# Fitting a minibinder to DNA-3-methyladenine glycosylase II

Let us begin with the surface the binder covers. It is mostly helical, with tryptophans, tyrosines and a histidine lying among several arginines, and short loops complete the patch. It belongs to our target, DNA-3-methyladenine glycosylase II, a DNA repair enzyme from Actinomycetes.

Here is the target: MPGALDAHELVVRALVGQQVSVASARTALGRLAEALGEPLGTTGRPGPAPIDADGPRRLFPTPAAIAAEGASVLRGPAARIRTIVDVCARLASGDLVVAPERERHELRADLLAVPGIGPWTAGYLAMRVTREPDELLVSDLALRNGAARLGLPADQRGLAERGAAWAPWRSYASMHLWRAASA

And here is our starting minibinder, 93 residues long: SYFFIDFEYQARFFRSVLNFARRMARSGESPMRRLRSLEELASSILDLLERLYEELEAEGDPEDEEELRMYRSLIRLAEKALRALRRVIRAKS

The two are predicted to dock like this:
């Protein structure tokens, strides 16, 4: 997972990874890339199936491709598949705008409003897409639940006071607390 | 509970921690609550990285070798940052 992902790829990867094992997420992402990804760095003339490799030399699929054909490739609960396809349709149409220049709180709110996107995923994406390093979202219930699981204050004021020591890296703390809440 | 790791984003965190520890080593300041809190956070993240690495390594898939290498590099950086931070904590305690 390189750090130069575009914002739409980041959204899809996060959705596919929601509430599944590492192995399941990697398998699903591989299927998407193999089935729907465009050949990497070609003039539109991918060769015959590689003789000696199963490794895809493919771009990550576009939201439009996943919206159109993702349901035939993705496996698992129908509601999860619908969420992924629906989000991709919204990205492709522009109904959901995910871009680095968005204001972080507005982006988080827009993401959270989409059915099937949970508070962890919305917060994670908003921070990653906008590259915010120093935000501890103490108003987020899931974050406070994670704090409690780690033995930290779970009220907003207490957590904010404790978290001040993590500046200027509080976004990394937020992500860690959200992971703890998911466990 | 899968969330992929953005290795560049996480490396930035640990480089920042390392740089902070080095500045504190040269400083008369002793912000012990901040130092200990940061050590706890960095240690928790390292523990997560080690678990994710072990899970990926257990798969034994040759196609994962680049990702495993990225994990090893990040873990080494995290260990370096934590050693530096812990040394400062001991010196100022």

Every structure and binding outcome we discuss is computed, and none is measured in an experiment. We compare each mutant with the best design so far, which I call the template. Changes are always in the binder.

## 1. D61Y+E63Y

We start with loop residue D61 and helix 3 residue E63, neither in steady contact with the target. The predicted outcome is essentially no change in affinity, so the template stays. Y61 now rests against target R26 and I51, while Y63 finds no lasting partner. An added contact, then, need not bring a gain.

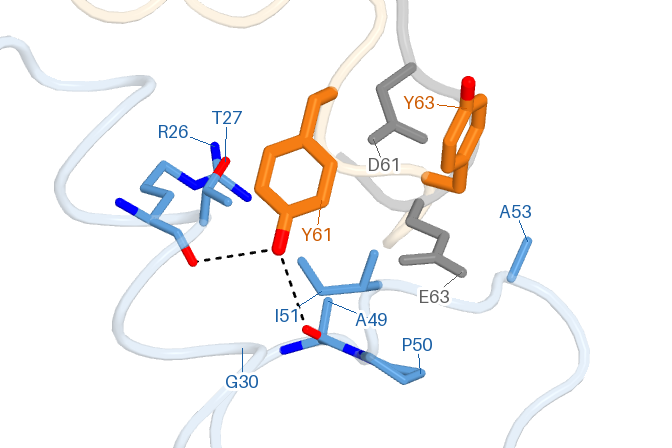
D61Y+E63Y near target R26 and I51, with old side chains gray, new ones orange and target residues blue. Each close-up shows one of several predicted models, with close polar atoms joined by dashes; the text follows the consensus of the predictions, so the two can differ.

## 2. L48P

L48, in helix 2, lies against target R179. With proline there, predicted affinity improves, and L48P enters the template. P48 has no steady contact, but binder F4 and D6 now meet target Y124, and binder S16 hydrogen-bonds to target W169. Proline usually disturbs a helix, so perhaps it lets the binder settle differently.

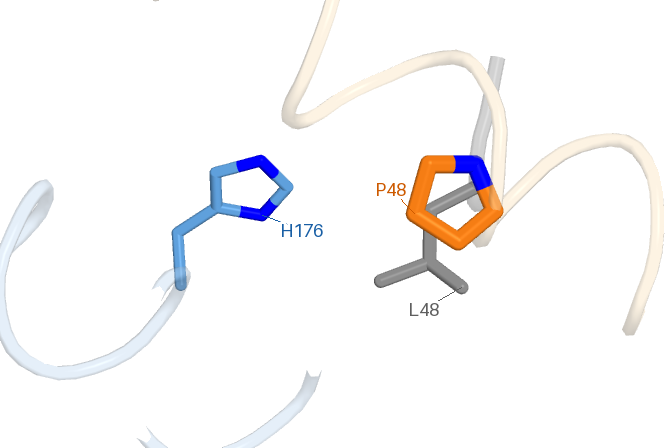
L48P near target H176, with the old binder laid onto the new pose.

## 3. V17W+I45V

V17, in helix 1, grazes target W169, and I45, in helix 2, sits on target H176. Under these changes, modelled binding is worse. W17 reaches target W169 and Y172, and V45 meets target Y172 and H176, but the pose shifts and binder F4 leaves target Y124. The new packing may cost more elsewhere than it provides.

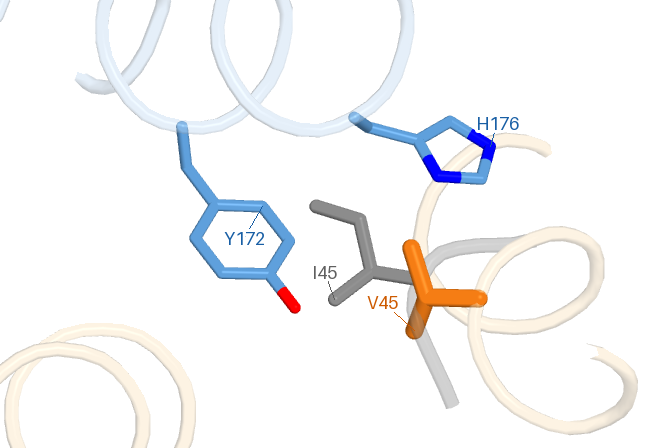
I45V beside target Y172 and H176.

## 4. F4L+L41F

F4, in the N-terminal loop, nestles against target G17, W120 and Y124, while L41, in helix 2, contacts target W166 and A173. This mutant shows reduced predicted binding. F41 keeps its partners and adds target H176, whereas L4 only brushes target L29. I suspect the lost aromatic packing, although we cannot separate the two changes.

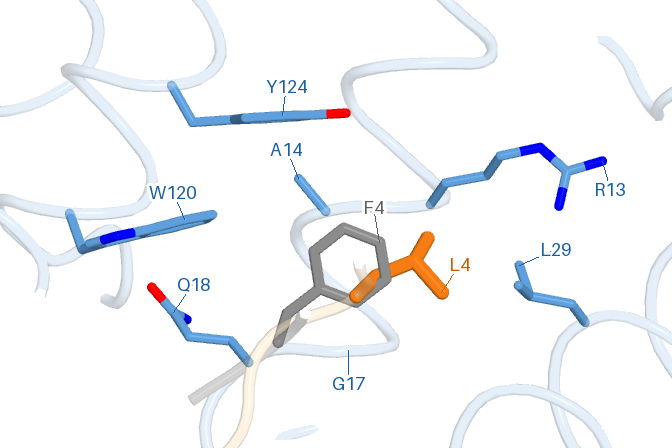
F4L amid target G17, L29, W120 and Y124.

## 5. I45K+E66D

Here we examine I45, on target H176, together with E66, in helix 3, which forms a salt bridge with target R26. Predicted binding is greatly diminished, and the binder cannot be placed reliably. Putting a charge into a packed site is a plausible cause, though the shorter acid may contribute.

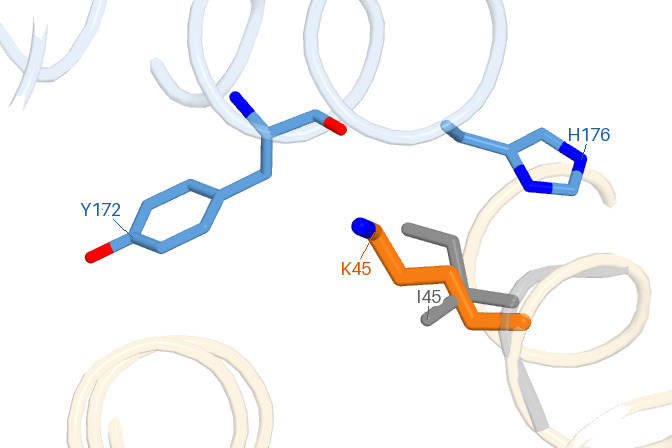
I45K near target Y172 and H176, with the mutant laid onto the earlier pose.

## 6. F3Y+I45S

Loop residue F3 skims target S182, and I45 still leans on target H176. In this mutant, the interaction is expected to be disfavoured. Y3 lies along target Q19 to V22, and S45 meets target Y172 instead of H176. Binder F4 loses target G17, and the salt bridge to target R26 goes, suggesting a costly rearrangement.

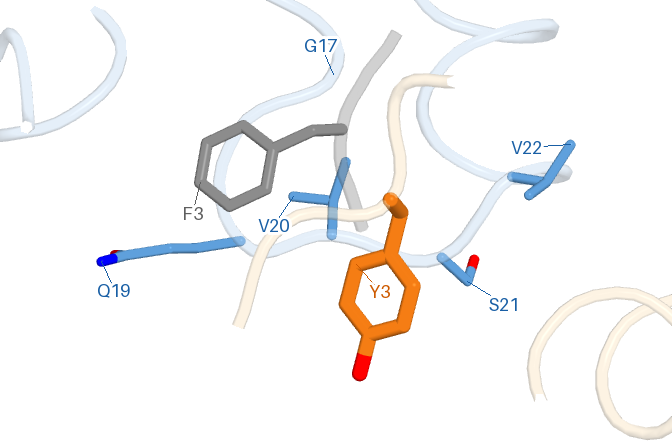
F3Y along target Q19 to V22, with the old binder laid onto the new pose.

## 7. E63D

Back in helix 3, E63 makes only glancing contact with target A23. The predicted outcome is about the same affinity, and we keep the template. D63 just reaches target R26, and some contacts elsewhere trade places. Both acids seem peripheral here.

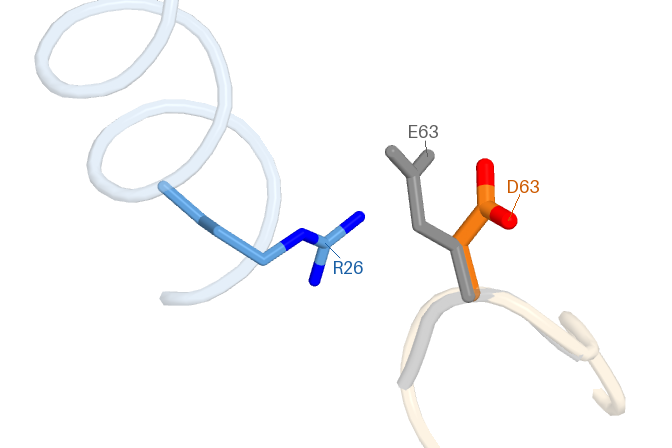
E63D near target R26, with the old binder laid onto the new pose.

## 8. F13Y+S44Y

F13, in helix 1, presses against target W169 and Y172, and S44, in helix 2, against target H176. Predicted affinity falls far below the template's. No dependable pose emerges, so I can only suggest that a buried hydroxyl at 13, or a bulky ring at 44, fits poorly.

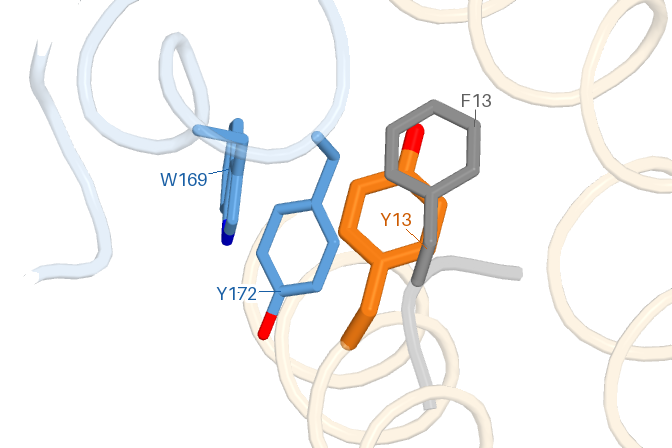
F13Y beside target W169 and Y172.

## 9. L38A

L38, in helix 2, touches target W169. Under L38A, computed binding is better, and we carry the change forward. Alanine still touches that tryptophan, and binder V17 now packs against it too. The smaller side chain probably lets the ring sit more snugly between helices 1 and 2.

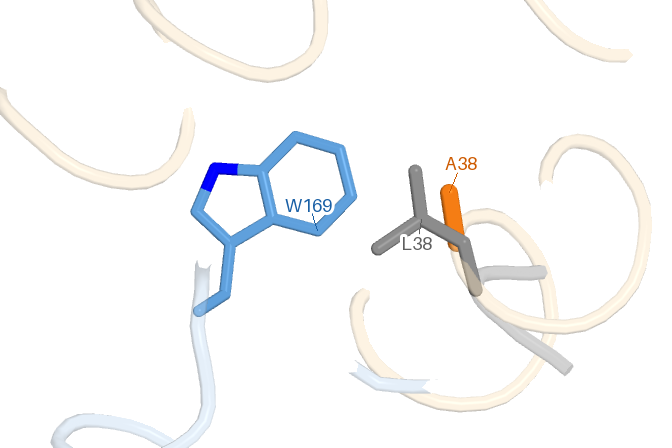
L38A beside target W169.

## 10. S16L+V17G

In helix 1, S16 and V17 both contact target W169, the serine also through a hydrogen bond. The mutant shows sharply reduced predicted binding, and its placement is uncertain. Leucine has no hydroxyl for that bond, while glycine removes packing and tends to loosen helices. Either could be responsible.

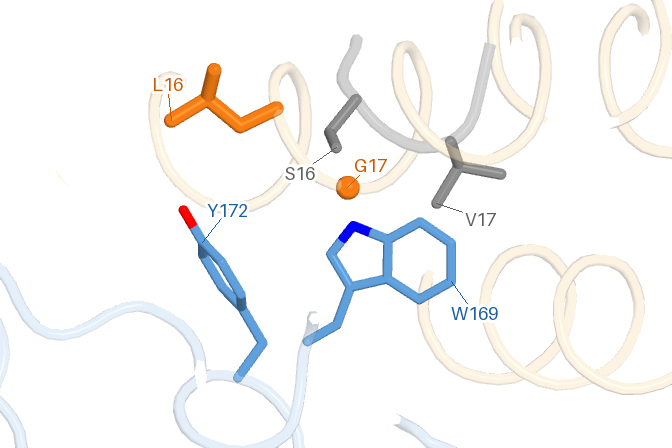
S16L+V17G near target W169 and Y172, with the mutant laid onto the earlier pose.

## 11. V17R+E66D

Now we examine V17, against target W169, alongside E66, paired with target R26. Modelled binding is severely diminished, leaving no trustworthy structure to inspect. A long, charged arginine may be ill suited to the valine's close nonpolar contact, but we cannot dismiss the aspartate.

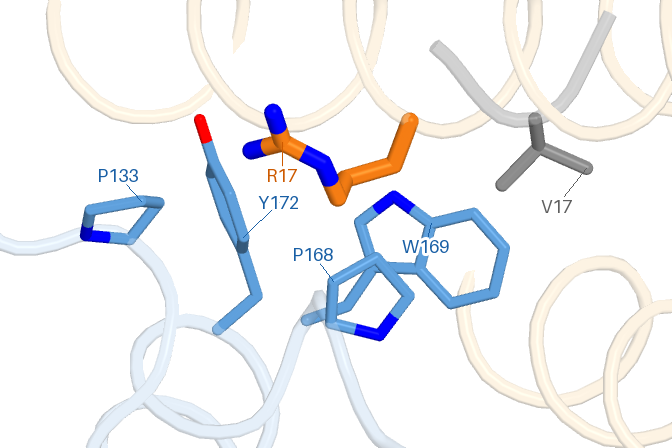
V17R near target P168, W169 and Y172, with the mutant laid onto the earlier pose.

## 12. Y2H+P48M

Loop residue Y2 lies along target Q19, V20 and S21, while P48 lacks a steady partner. With this pair, the interaction is predicted to be favoured, and both changes join the template. H2 keeps the same neighbours, M48 reaches target H176 and R179, and binder S44 gains a hydrogen bond to target H176. Those helix 2 contacts may help, but neither change is tested alone.

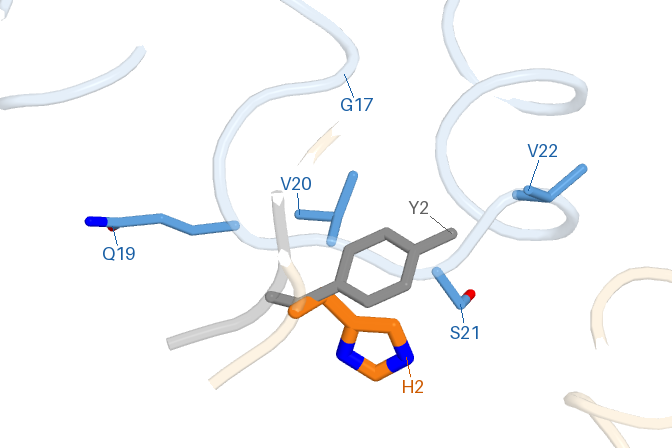
Y2H beside target Q19, V20 and S21.

## 13. F4K

We return to F4, which contacts target G17, W120 and Y124, and hydrogen-bonds through its backbone to target R179. The predicted outcome is a loss of affinity. K4 instead bonds to the backbone of target V20, and binder H2 and F3 lose packing too. As with leucine, the aromatic contacts vanish, suggesting that the phenyl ring anchors this loop.

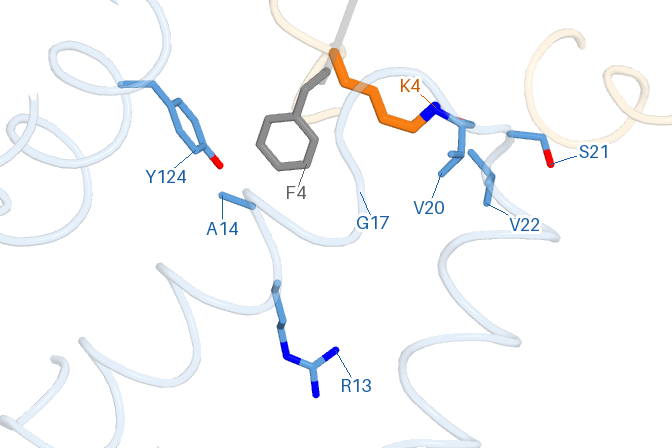
F4K among target G17, V20 and Y124.

## 14. S16V+V17Y

Again we take S16, hydrogen-bonded to target W169, and V17, resting on the same ring. Computed affinity drops steeply relative to the template. Both replacements still touch the tryptophan, but the hydrogen bond is gone, and binder F13 and A38 lose contact with it. The missing hydroxyl, the added bulk, or both may spoil the fit.

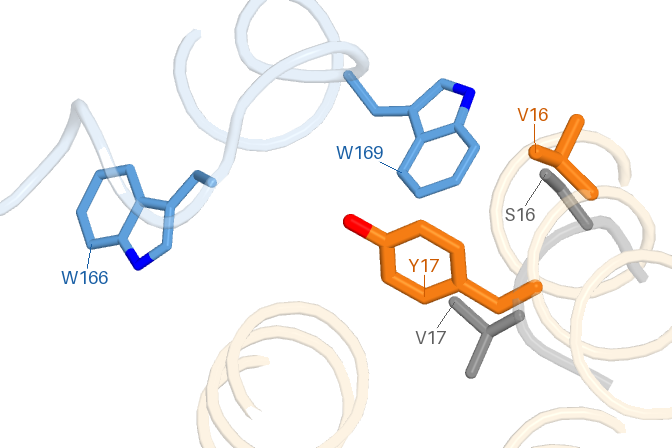
S16V+V17Y near target W166 and W169.

## 15. E40D

E40, in helix 2, forms a salt bridge with target R162. Under E40D, predicted binding is essentially unaffected, and the template keeps glutamate. Aspartate makes the same bridge, presumably because the flexible arginine accommodates either length.

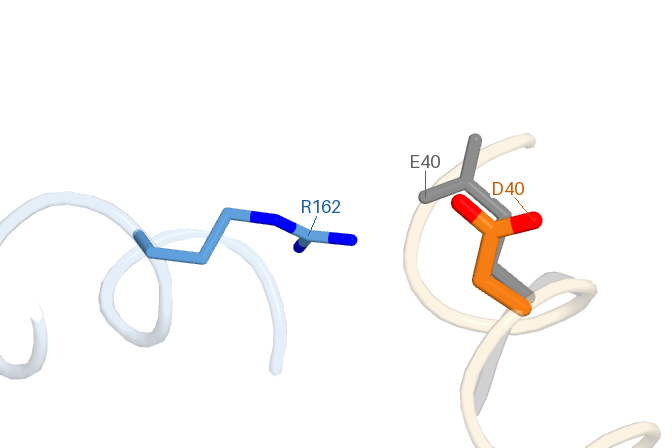
E40D beside target R162.

## 16. I5E+S37W

Loop residue I5 rests on target R179, and S37, in helix 2, on target A165. This mutant shows much weaker predicted binding, without a reliable pose. Tryptophan may be too large for its position, or glutamate may fail to replace the isoleucine's packing, despite the nearby positive charge.

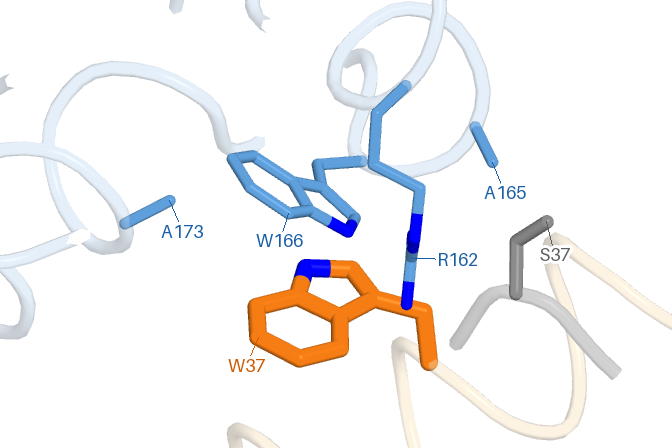
S37W near target R162, A165 and W166.

## 17. S37G+M48S

Here we examine two helix 2 residues: S37, against target A165, and M48, against target H176 and R179. Modelled binding is enhanced, and both changes enter the template. G37 only grazes target A165 and W166, and S48 keeps just light contact with the methionine's partners. Binder E40 gains a hydrogen bond to target W166, so less bulk may let the helix seat better.

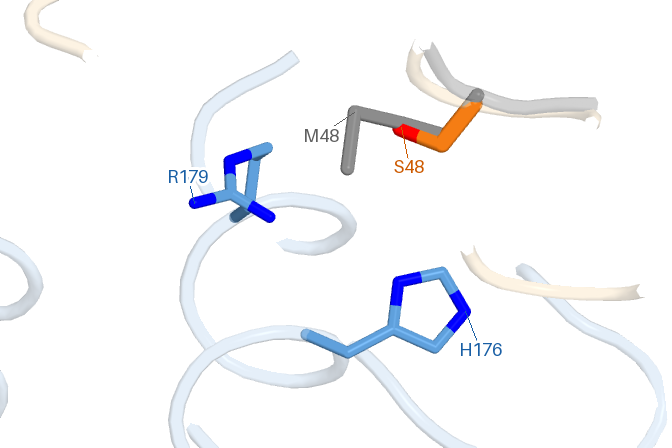
M48S beside target H176 and R179.

## 18. H2S+E66D

H2 lies against target V20 and S21, and E66 pairs with target R26. In this mutant, the interaction is expected to be disfavoured. D66 preserves the salt bridge, while S2 merely brushes target Q19. Lost loop packing is a likely reason, although E66D is never tested alone.

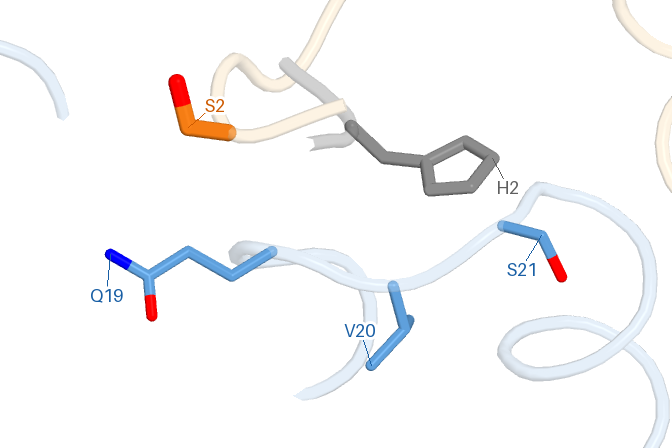
H2S beside target Q19, V20 and S21.

## What this target wants

Our best design carries Y2H+S37G+L38A+L48S relative to the start. It is predicted to bind far better, with a confidently modelled interface.

Here is its sequence: SHFFIDFEYQARFFRSVLNFARRMARSGESPMRRLRGAEELASSILDSLERLYEELEAEGDPEDEEELRMYRSLIRLAEKALRALRRVIRAKS

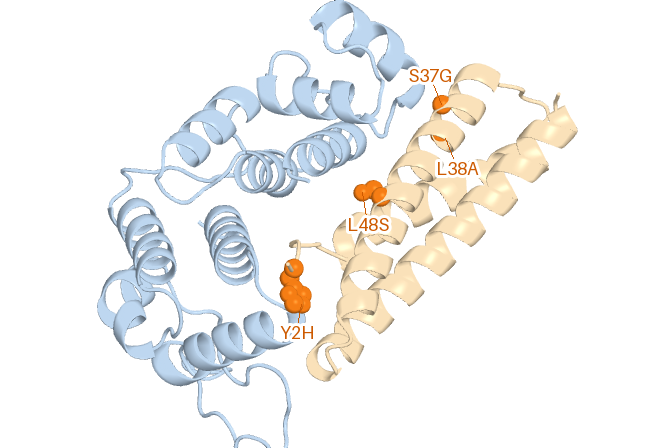
The final complex, with the target pale blue, the binder pale orange and side chains that differ from the start as orange spheres.

So what do the predictions favour? First, a close fit around target W169: aromatic F13 and F20, a hydrogen-bonding serine at 16, and compact valine and alanine at 17 and 38. Second, an anchored N-terminal loop, with F4 against target W120 and Y124, a ring at position 2, and I5 on target R179. Nearby, binder D6 and Y9 engage target R128.

Along helix 2, they favour nonpolar L41 and I45, serine at 44 bonding to target H176, and small residues at 37 and 48, although position 48 follows no simple size rule. Binder acids at 40 and 66 pair with target R162 and R26, and either acid serves at 40.

They argue against replacing F4 and, more tentatively because those changes come in pairs, against losing the hydroxyl at 16, putting glycine, charge or bulk at 17, adding large rings at 37 or 44, or making position 45 polar.